Let's begin with the surface that the binder covers. The target is a lipocalin-like protein from Verrucomicrobiota, possibly one domain of a longer chain, and the site is a stretch of beta sheet with its neighbouring loops, where hydrophobic side chains lie among charged ones. Our minibinder has 77 residues. Every structure and outcome you will see comes from computer prediction, with nothing measured at the bench.

Here is the target: MRIRSLLAFAALTFAALGASAAQSGFAGTWKLDVAASSPIKPWDTDTRTITLDGDSLSIARHLTWGKDRGADDLTRAKLDARTVTTTPMTYWLDTWYNNAYIGGDKQQHVTGAWIEPNRVFKLDRQLTLEAQQGDVPVHIYDEYHLSADGHTLKVLEIRSTRDQPLTFVFTRA

And here is the starting binder: MIDFNSEYRFAGLVTTESGNEYVLKFKRKNNRFYLKVWKLDGSKSTKIASATIEEVDEKESKEAILEAFKELLAKYD

The predicted pose of the binder on its target:
């Protein structure tokens, strides 16, 4: 029987984590391990700064290509399974090679929830792409998985615009 | 035993007891659910299995989707 699955360790671990570690587990600056991740072309780097205050999540991304080019975006959410948080968005950086502009209300709409408290959360993100044939709704599903040692962050991303799932591996910067 | 986080629309990332990682994905179209299993190998993902399920009510559909993914993983993992 594995010790880490027992209530005694779980109860002690929860007490320690509940006292200090909830925000610091995901919080901080994360650097993409490009070789271990799905392609991010044309981008060369992806740096994500996460803040988590209670259930209030913020993810600031800084993407670069070349020596002097970059772009930033921001995703906000409540991890309460119900609150819709909106953030202005000009275009969808993840499809930069298509230079896709956000249509509709020009906002990203996000709900979020814990899947496994303090270790795995999900985001459901909705945005509208401006297309010649009319607006195209896009749904993006993310799962953020924190490793047990807290040093690795793995992100699953499923986009309604493509069949193949994407995975991104980050280490602390 | 698989540890996965499935939702009505999208399933999630799963690691099996063998240590292999999969993405379970489904979508709804024309009163059907189309299920796909993608195996992860480093930075690559490959579709290794698929199934189609007729939609019924929400609870029964969620149970059928979960069971179908379990069967696909048991067969290919």
């Amino acid at each position: 029987m594995r010790i880490r699955s027992l209530l005694a360790f779980a109860a002690l671990t929860f007490a320690a984590l509940g006292a200090s570690a909830a925000q610091s587990g995901f919080a901080g600056t994360w650097k993409l391990d490009v070789a271990a991740s799905s392609p991010i072309k044309p981008w060369d780097t992806d740096t994500r700064t996460i803040t988590l205050d209670g259930d209030s999540l913020s993810i600031a991304r800084h993407l670069t290509w070349g020596k002097d080019r970059g772009a930033d975006d921001l995703t906000r959410a409540k991890l309460d399974a119900r609150t819709v948080t909106t953030t202005p968005m000009t275009y969808w950086l993840d499809t930069w090679y298509n230079n896709a502009y956000i249509g509709g209300d020009k906002q990203q709409h996000v709900t979020g929830a814990w899947i496994e408290p303090n270790r795995v959360f999900k985001l459901d993100r909705q945005l509208t792409l401006e297309a010649q044939q009319g607006d195209v709704p896009v749904h993006i599903y993310d799962e953020y998985h924190l490793s047990a040692d807290g040093h690795t962050l793995k992100v699953l991303e499923i986009r309604s615009t493509r069949d193949q799932p994407l995975t991104f591996v980050f280490t602390r910067a | 035993m698989i540890d996965f986080n499935s939702e009505y629309r999208f399933a999630g990332l799963v690691t099996t007891e063998s240590g292999n990682e999969y993405v379970l994905k489904f979508k709804r179209k024309n009163n059907r659910f189309y299920l796909k299993v993608w195996k992860l190998d480093g930075s690559k993902s490959t579709k290794i299995a698929s199934a189609t399920i007729e939609e019924v009510d929400e609870k029964e559909s969620k149970e059928a989707i979960l069971e179908a993914f379990k069967e696909l993983l048991a067969k290919y993992d």

Mutations are always in the binder, and each mutant is compared with the working design, the best so far.

## Mutant 1: N5H/F10H

Binder N5 sits in a loop with no lasting target contact, while F10, in the first strand, rests against target H139, Y141 and I158. With histidine at both, predicted binding is about the same, and we keep the starting design. H10 loses those contacts, but H5 hydrogen-bonds to target D124. Perhaps gain offsets loss, or perhaps the phenylalanine contributes little.

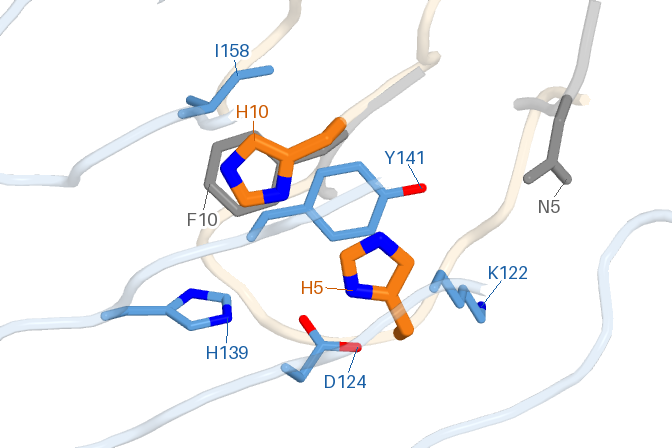
N5H/F10H near target D124, H139, Y141 and I158, with old side chains in gray (laid onto the new pose), new ones in orange and target residues in blue. Here and below, any dashes link polar atoms that lie close in one sampled model; the text counts only contacts that most of the models share.

## Mutant 2: E7M/L40F

E7 is a loop residue free of the target, and L40, in the third strand, leans on target T167. The modelled interaction gets far weaker, and the pair is dropped. The complex can no longer be placed reliably, so we have no contacts to interpret. A bulky ring may fit poorly beside T167, but the methionine could equally be responsible.

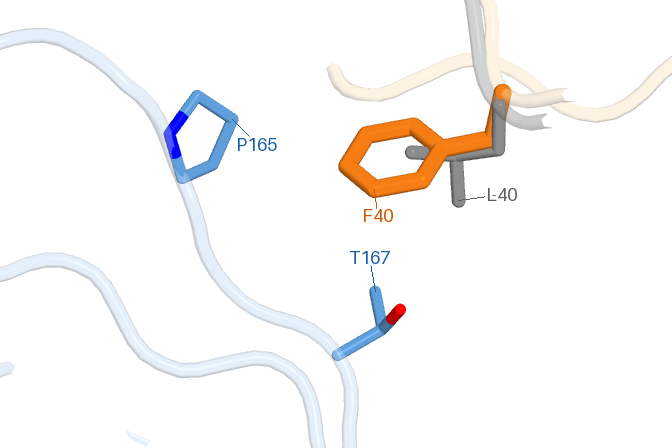
L40F beside target P165 and T167.

## Mutant 3: F10E/A11G/S43A

We return to F10, on its H139, Y141 and I158 patch. Its neighbour A11 grazes target Y141 and E143, and loop residue S43 lies against target A36 and S37. This mutant is a better predicted binder and becomes the working design.

E10 only brushes I158 and A43 stays against S37, while G11 gains a backbone hydrogen bond to Y141. Removing a methyl group may let the strands approach and pair, though we cannot divide the credit among the mutations.

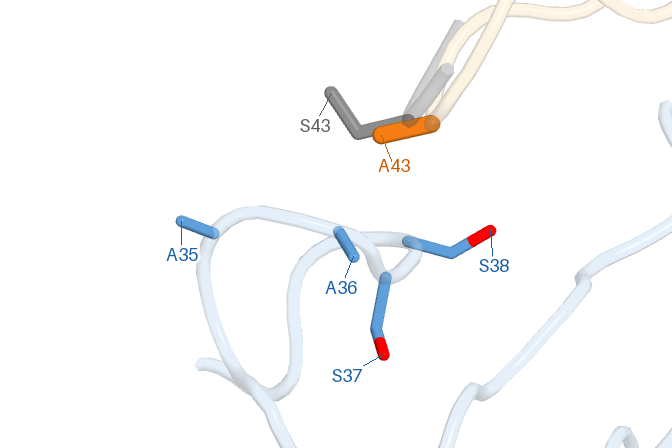
S43A beside target A36, S37 and S38.

## Mutant 4: E7N/S45P

E7 still has no partner. S45, in the fourth strand, hydrogen-bonds to target Q164, including through the backbone. Together these mutations are predicted to impair binding, so neither is kept. P45 retains a backbone bond and meets target P165, while N7 stays clear of the target. Losing the serine hydroxyl might cost something, but so might changing position 7.

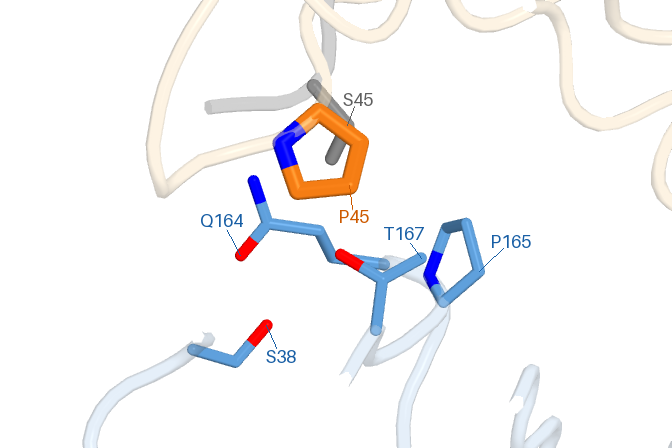
S45P near target Q164 and P165.

## Mutant 5: Y8D/Y76N

Y8, in the first strand, touches target H139, whereas Y76, in the helix, is outside the interface. The modelled interaction holds about level, and the working design stands.

The binder shifts, and D8 makes a backbone hydrogen bond to target K122. Binder R9 gains a salt bridge to target E143, while binder D3 loses one to K122. This looks like an even trade.

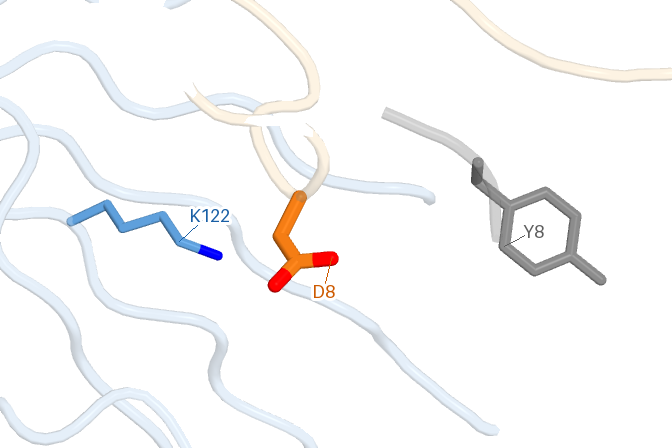
Y8D near target K122, with the old binder laid onto the new pose.

## Mutant 6: Y8F/E10Q/L13E

Besides Y8 on target H139 and E10 at the edge of I158, we now change L13. Its backbone bonds to target E143, and its side chain nestles among H145, K154 and L156. We get a poorer predicted binder and set it aside.

In a shifted pose, F8 still touches H139 and Q10 has no partner. E13 keeps the backbone bond and forms a salt bridge with K154, but gives up the leucine's packing and brings negative charge close to E143. That is a plausible cause, although it is not tested alone.

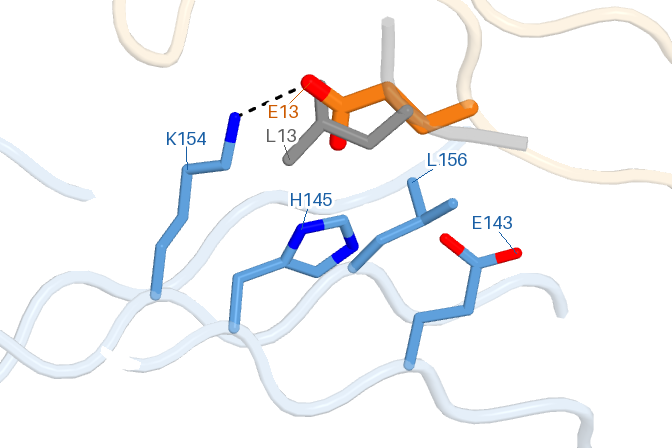
L13E among target E143, H145, K154 and L156.

## Mutant 7: K25D/S45P

K25, in the second strand, lies along target I158 and holds D163 by a salt bridge and a hydrogen bond. S45 is bonded to target Q164. The modelled interaction gets stronger, and both mutations enter the working design.

D25 only skims I158 and D163, and P45 settles against Q164 and P165. As the pose shifts, binder R9 hydrogen-bonds to the backbone of target R162 and D163, so removing the lysine may open that loop to the arginine. Notice that S45P also appeared in mutant 4: its companion mutation evidently matters.

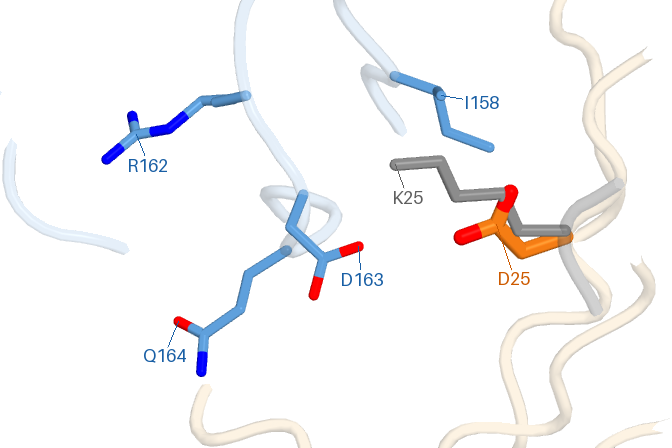
K25D near target I158, R162, D163 and Q164.

## Mutant 8: T15G/E17Q

Neither T15, in the first strand, nor E17, in the following loop, holds on to the target. Predicted binding is greatly impaired, and we discard the pair. No dependable arrangement of the complex emerges, and the old contacts do not explain why. Threonine suits beta strands and glycine adds flexibility, so the binder's own fold may suffer.

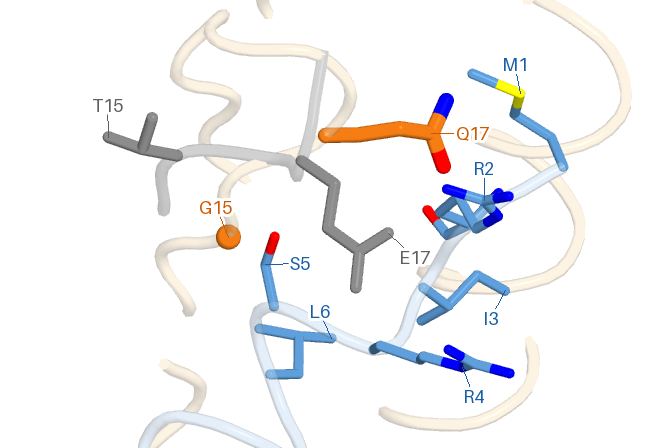
T15G/E17Q laid onto the earlier design's pose, near target residues M1 to L6.

## Mutant 9: N30D/L66V

Loop residue N30 and helix residue L66 both lack a regular target partner. This mutant is neither a better nor a poorer predicted binder, and is not adopted. D30 and V66 find no partners either, consistent with modest changes away from the interface.

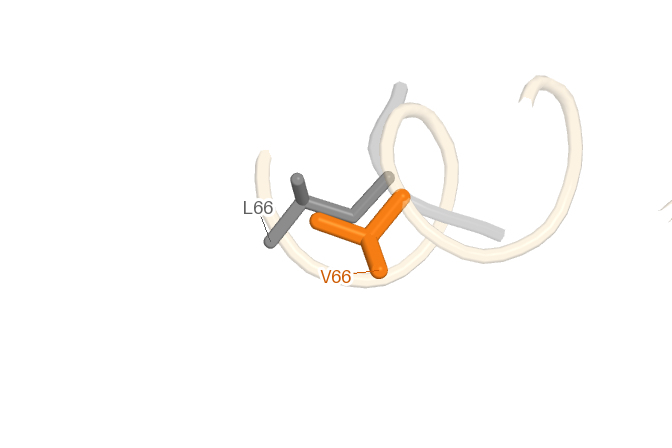
L66V, with no target residue close enough to be drawn.

## Mutant 10: G11F/W38N/A74V

G11 supplies the backbone bond to target Y141, and W38, in the third strand, covers target D163, Q164 and P165. A74, in the helix, makes no contact. Here the modelled interaction weakens, so the working design is unchanged.

F11 loses the bond, N38 reaches only P165, and V74 remains uninvolved. The binder moves, gaining backbone bonds elsewhere, but its R9 lets go of the target's R162 and D163. Bulk at 11 and the loss of tryptophan's broad face are both reasonable suspects.

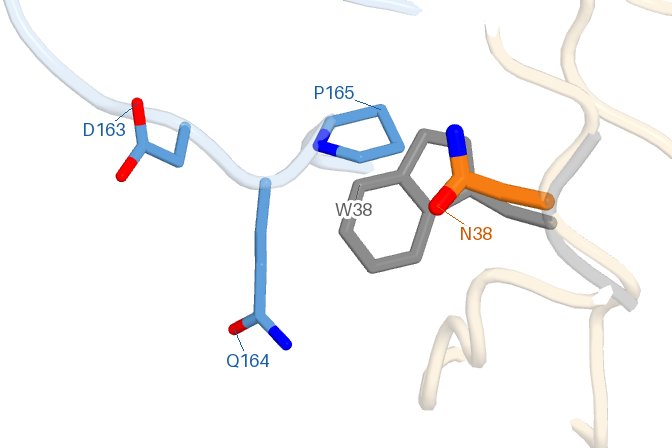
W38N beside target D163, Q164 and P165.

## Mutant 11: E17D/V23I

E17 is off the interface, while V23, in the second strand, sits against target L156 and P165. Predicted binding hardly moves, and we retain the working design. The pose adjusts, D17 stays free, and I23 keeps the same partners. This hydrophobic spot seems to accept either branched side chain.

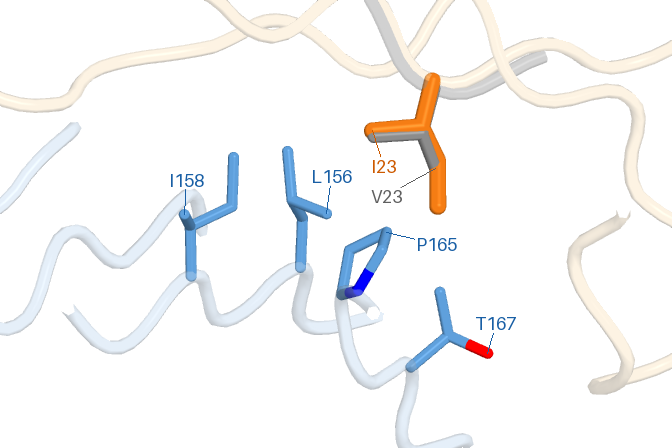
V23I among target L156, I158, P165 and T167.

## Mutant 12: G12N/L13H

G12 lies just within reach of target Y141, E143 and L156. L13 has its backbone bond to E143 and its seat among H145, K154 and L156. The result is a far poorer predicted binder, which we leave behind. Without a trustworthy complex, we can only infer that asparagine crowds the strand, that histidine replaces leucine badly, or both.

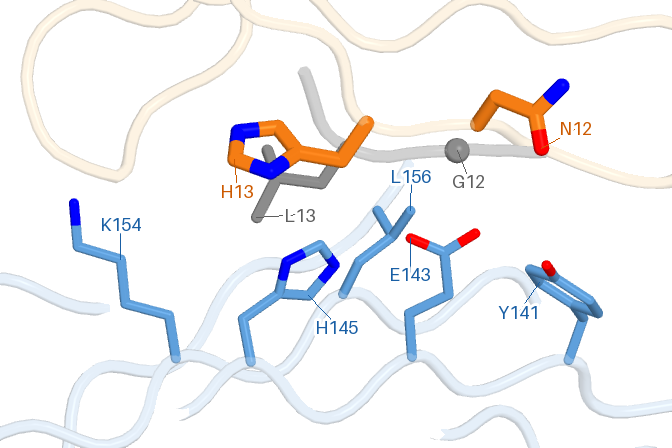
G12N/L13H near target Y141, E143, H145, K154 and L156.

## Mutant 13: E71L/A74P

E71 and A74 both belong to the helix, and neither engages the target. The modelled interaction gets weaker, and the mutations are dropped. The pose shifts, yet neither new residue makes contact. Proline lacks the backbone hydrogen that a helix uses for bonding, so a disturbed helix is one possible explanation.

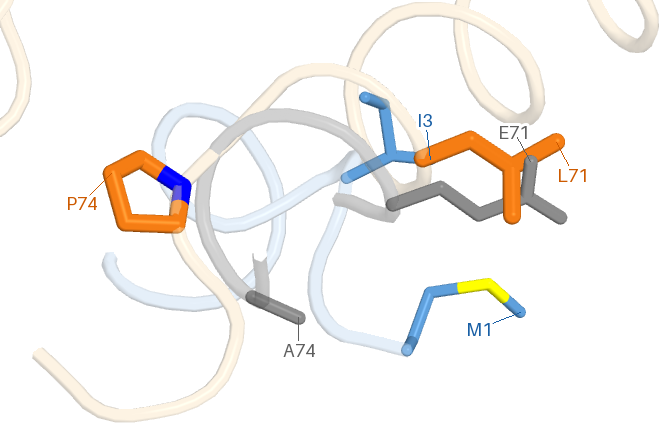
E71L/A74P near target M1 and I3.

## Mutant 14: V14F/A43Y

V14, in the first strand, has no consistent partner, and A43 touches target S37. These larger residues leave predicted binding essentially unchanged and are not carried forward. In a shifted pose, F14 finds no partner, while Y43 spreads across target A36, S37, S38 and P39. Covering more of this rim apparently need not help.

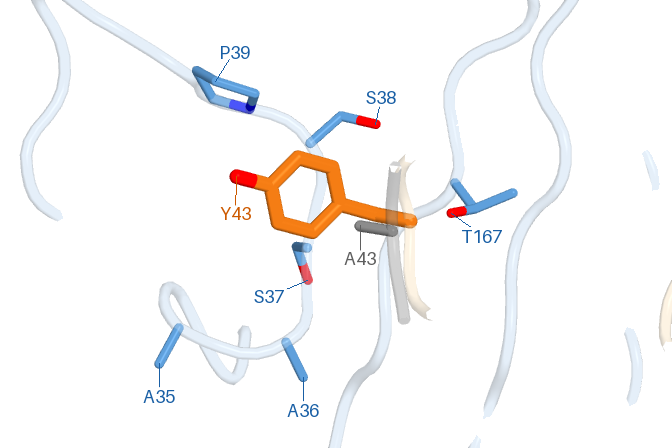
A43Y alongside target A36, S37, S38 and P39.

## Mutant 15: E10D/E17A

In the current pose, E10 touches target Y141 and forms a salt bridge with K122, though it also sits near the like-charged D124. E17 remains free. The modelled interaction is about as strong as before, so we keep the working design.

The pose shifts, and the shorter D10 loses the salt bridge while staying by Y141 and D124, which suggests the bridge is dispensable. A17 touches nothing. With both aspartate and alanine tolerated at 17, T15G becomes the likelier cause in mutant 8.

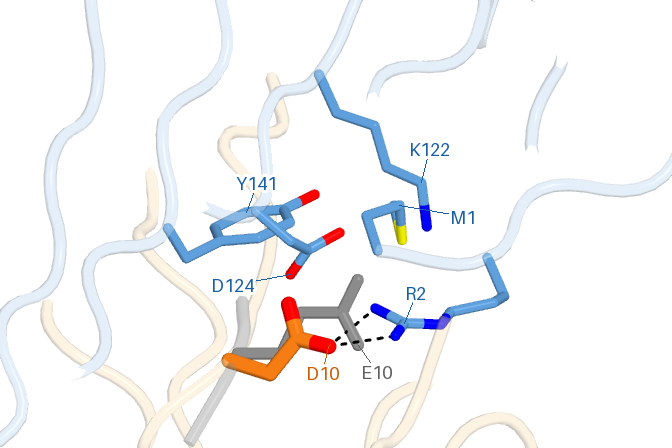
E10D near target K122, D124 and Y141.

## Mutant 16: G12A/K29E

G12 is in glancing contact with target Y141, E143 and L156, and K29, in the second strand, is clear of the target. This pair is predicted to improve binding and becomes the working design.

The pose shifts, with A12 lightly touching E143 and L156 and E29 making no contact. Alanine may stiffen the strand without crowding it, or the charge reversal may act indirectly. The contacts do not settle the question.

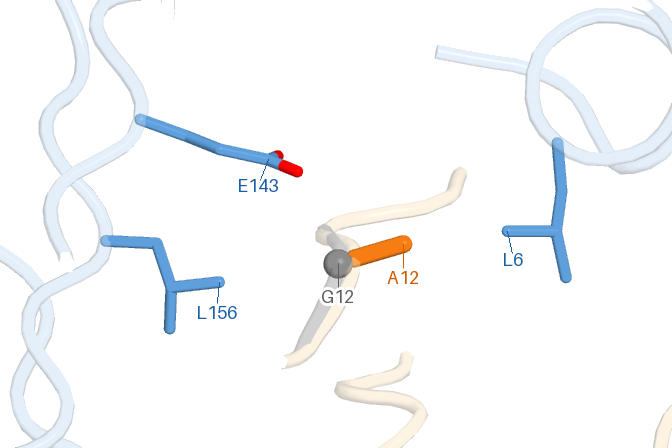
G12A near target L6, E143 and L156.

## What the target asks of a binder

The best design overall carries F10E/A11G/G12A/K25D/K29E/S43A/S45P. It is a far better predicted binder than the start, and its interface is modelled with confidence.

Here is its sequence: MIDFNSEYREGALVTTESGNEYVLDFKRENNRFYLKVWKLDGAKPTKIASATIEEVDEKESKEAILEAFKELLAKYD

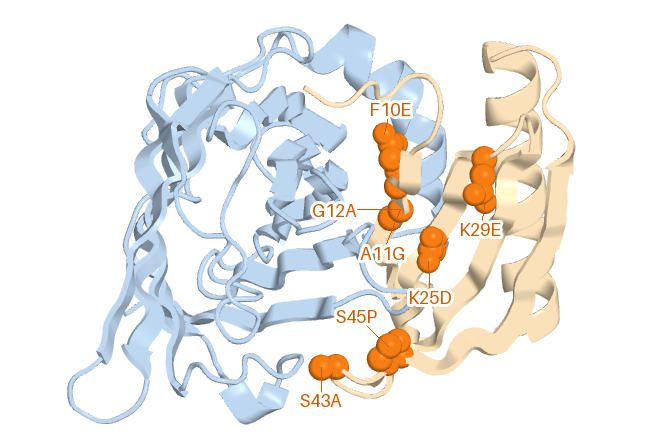
The final complex, with the target in pale blue, the binder in pale orange and side chains that differ from the start as orange spheres.

So what do the predictions favor? Bear in mind that every mutation comes with others. The centre is a binder strand whose backbone bonds to target Y141 and E143, with glycine at 11, a small residue at 12, and leucine at 13 against target H145, K154 and L156. Beside it, binder E21 pairs with K154, and valine or isoleucine at 23 covers L156 and P165.

The target loop from R162 to P165 is the other anchor. The favored arrangement has binder R9 bonding to its backbone, K36 pairing with D163, and the rings of W38 and P45 lying against it, with aspartate at 25 accompanying that proline. At the margins, binder F4 meets target Q126 and H139, V14 meets I3, and L66 meets L7. Positions 10 and 43 are more forgiving.

The predictions argue against combinations that put bulk at 11 or 12, a polar residue at 13, or a small one at 38. Be wary, too, of changes at 7 and 40, glycine at 15 and proline in the helix, since even residues that never touch the target may hold the binding surface in shape.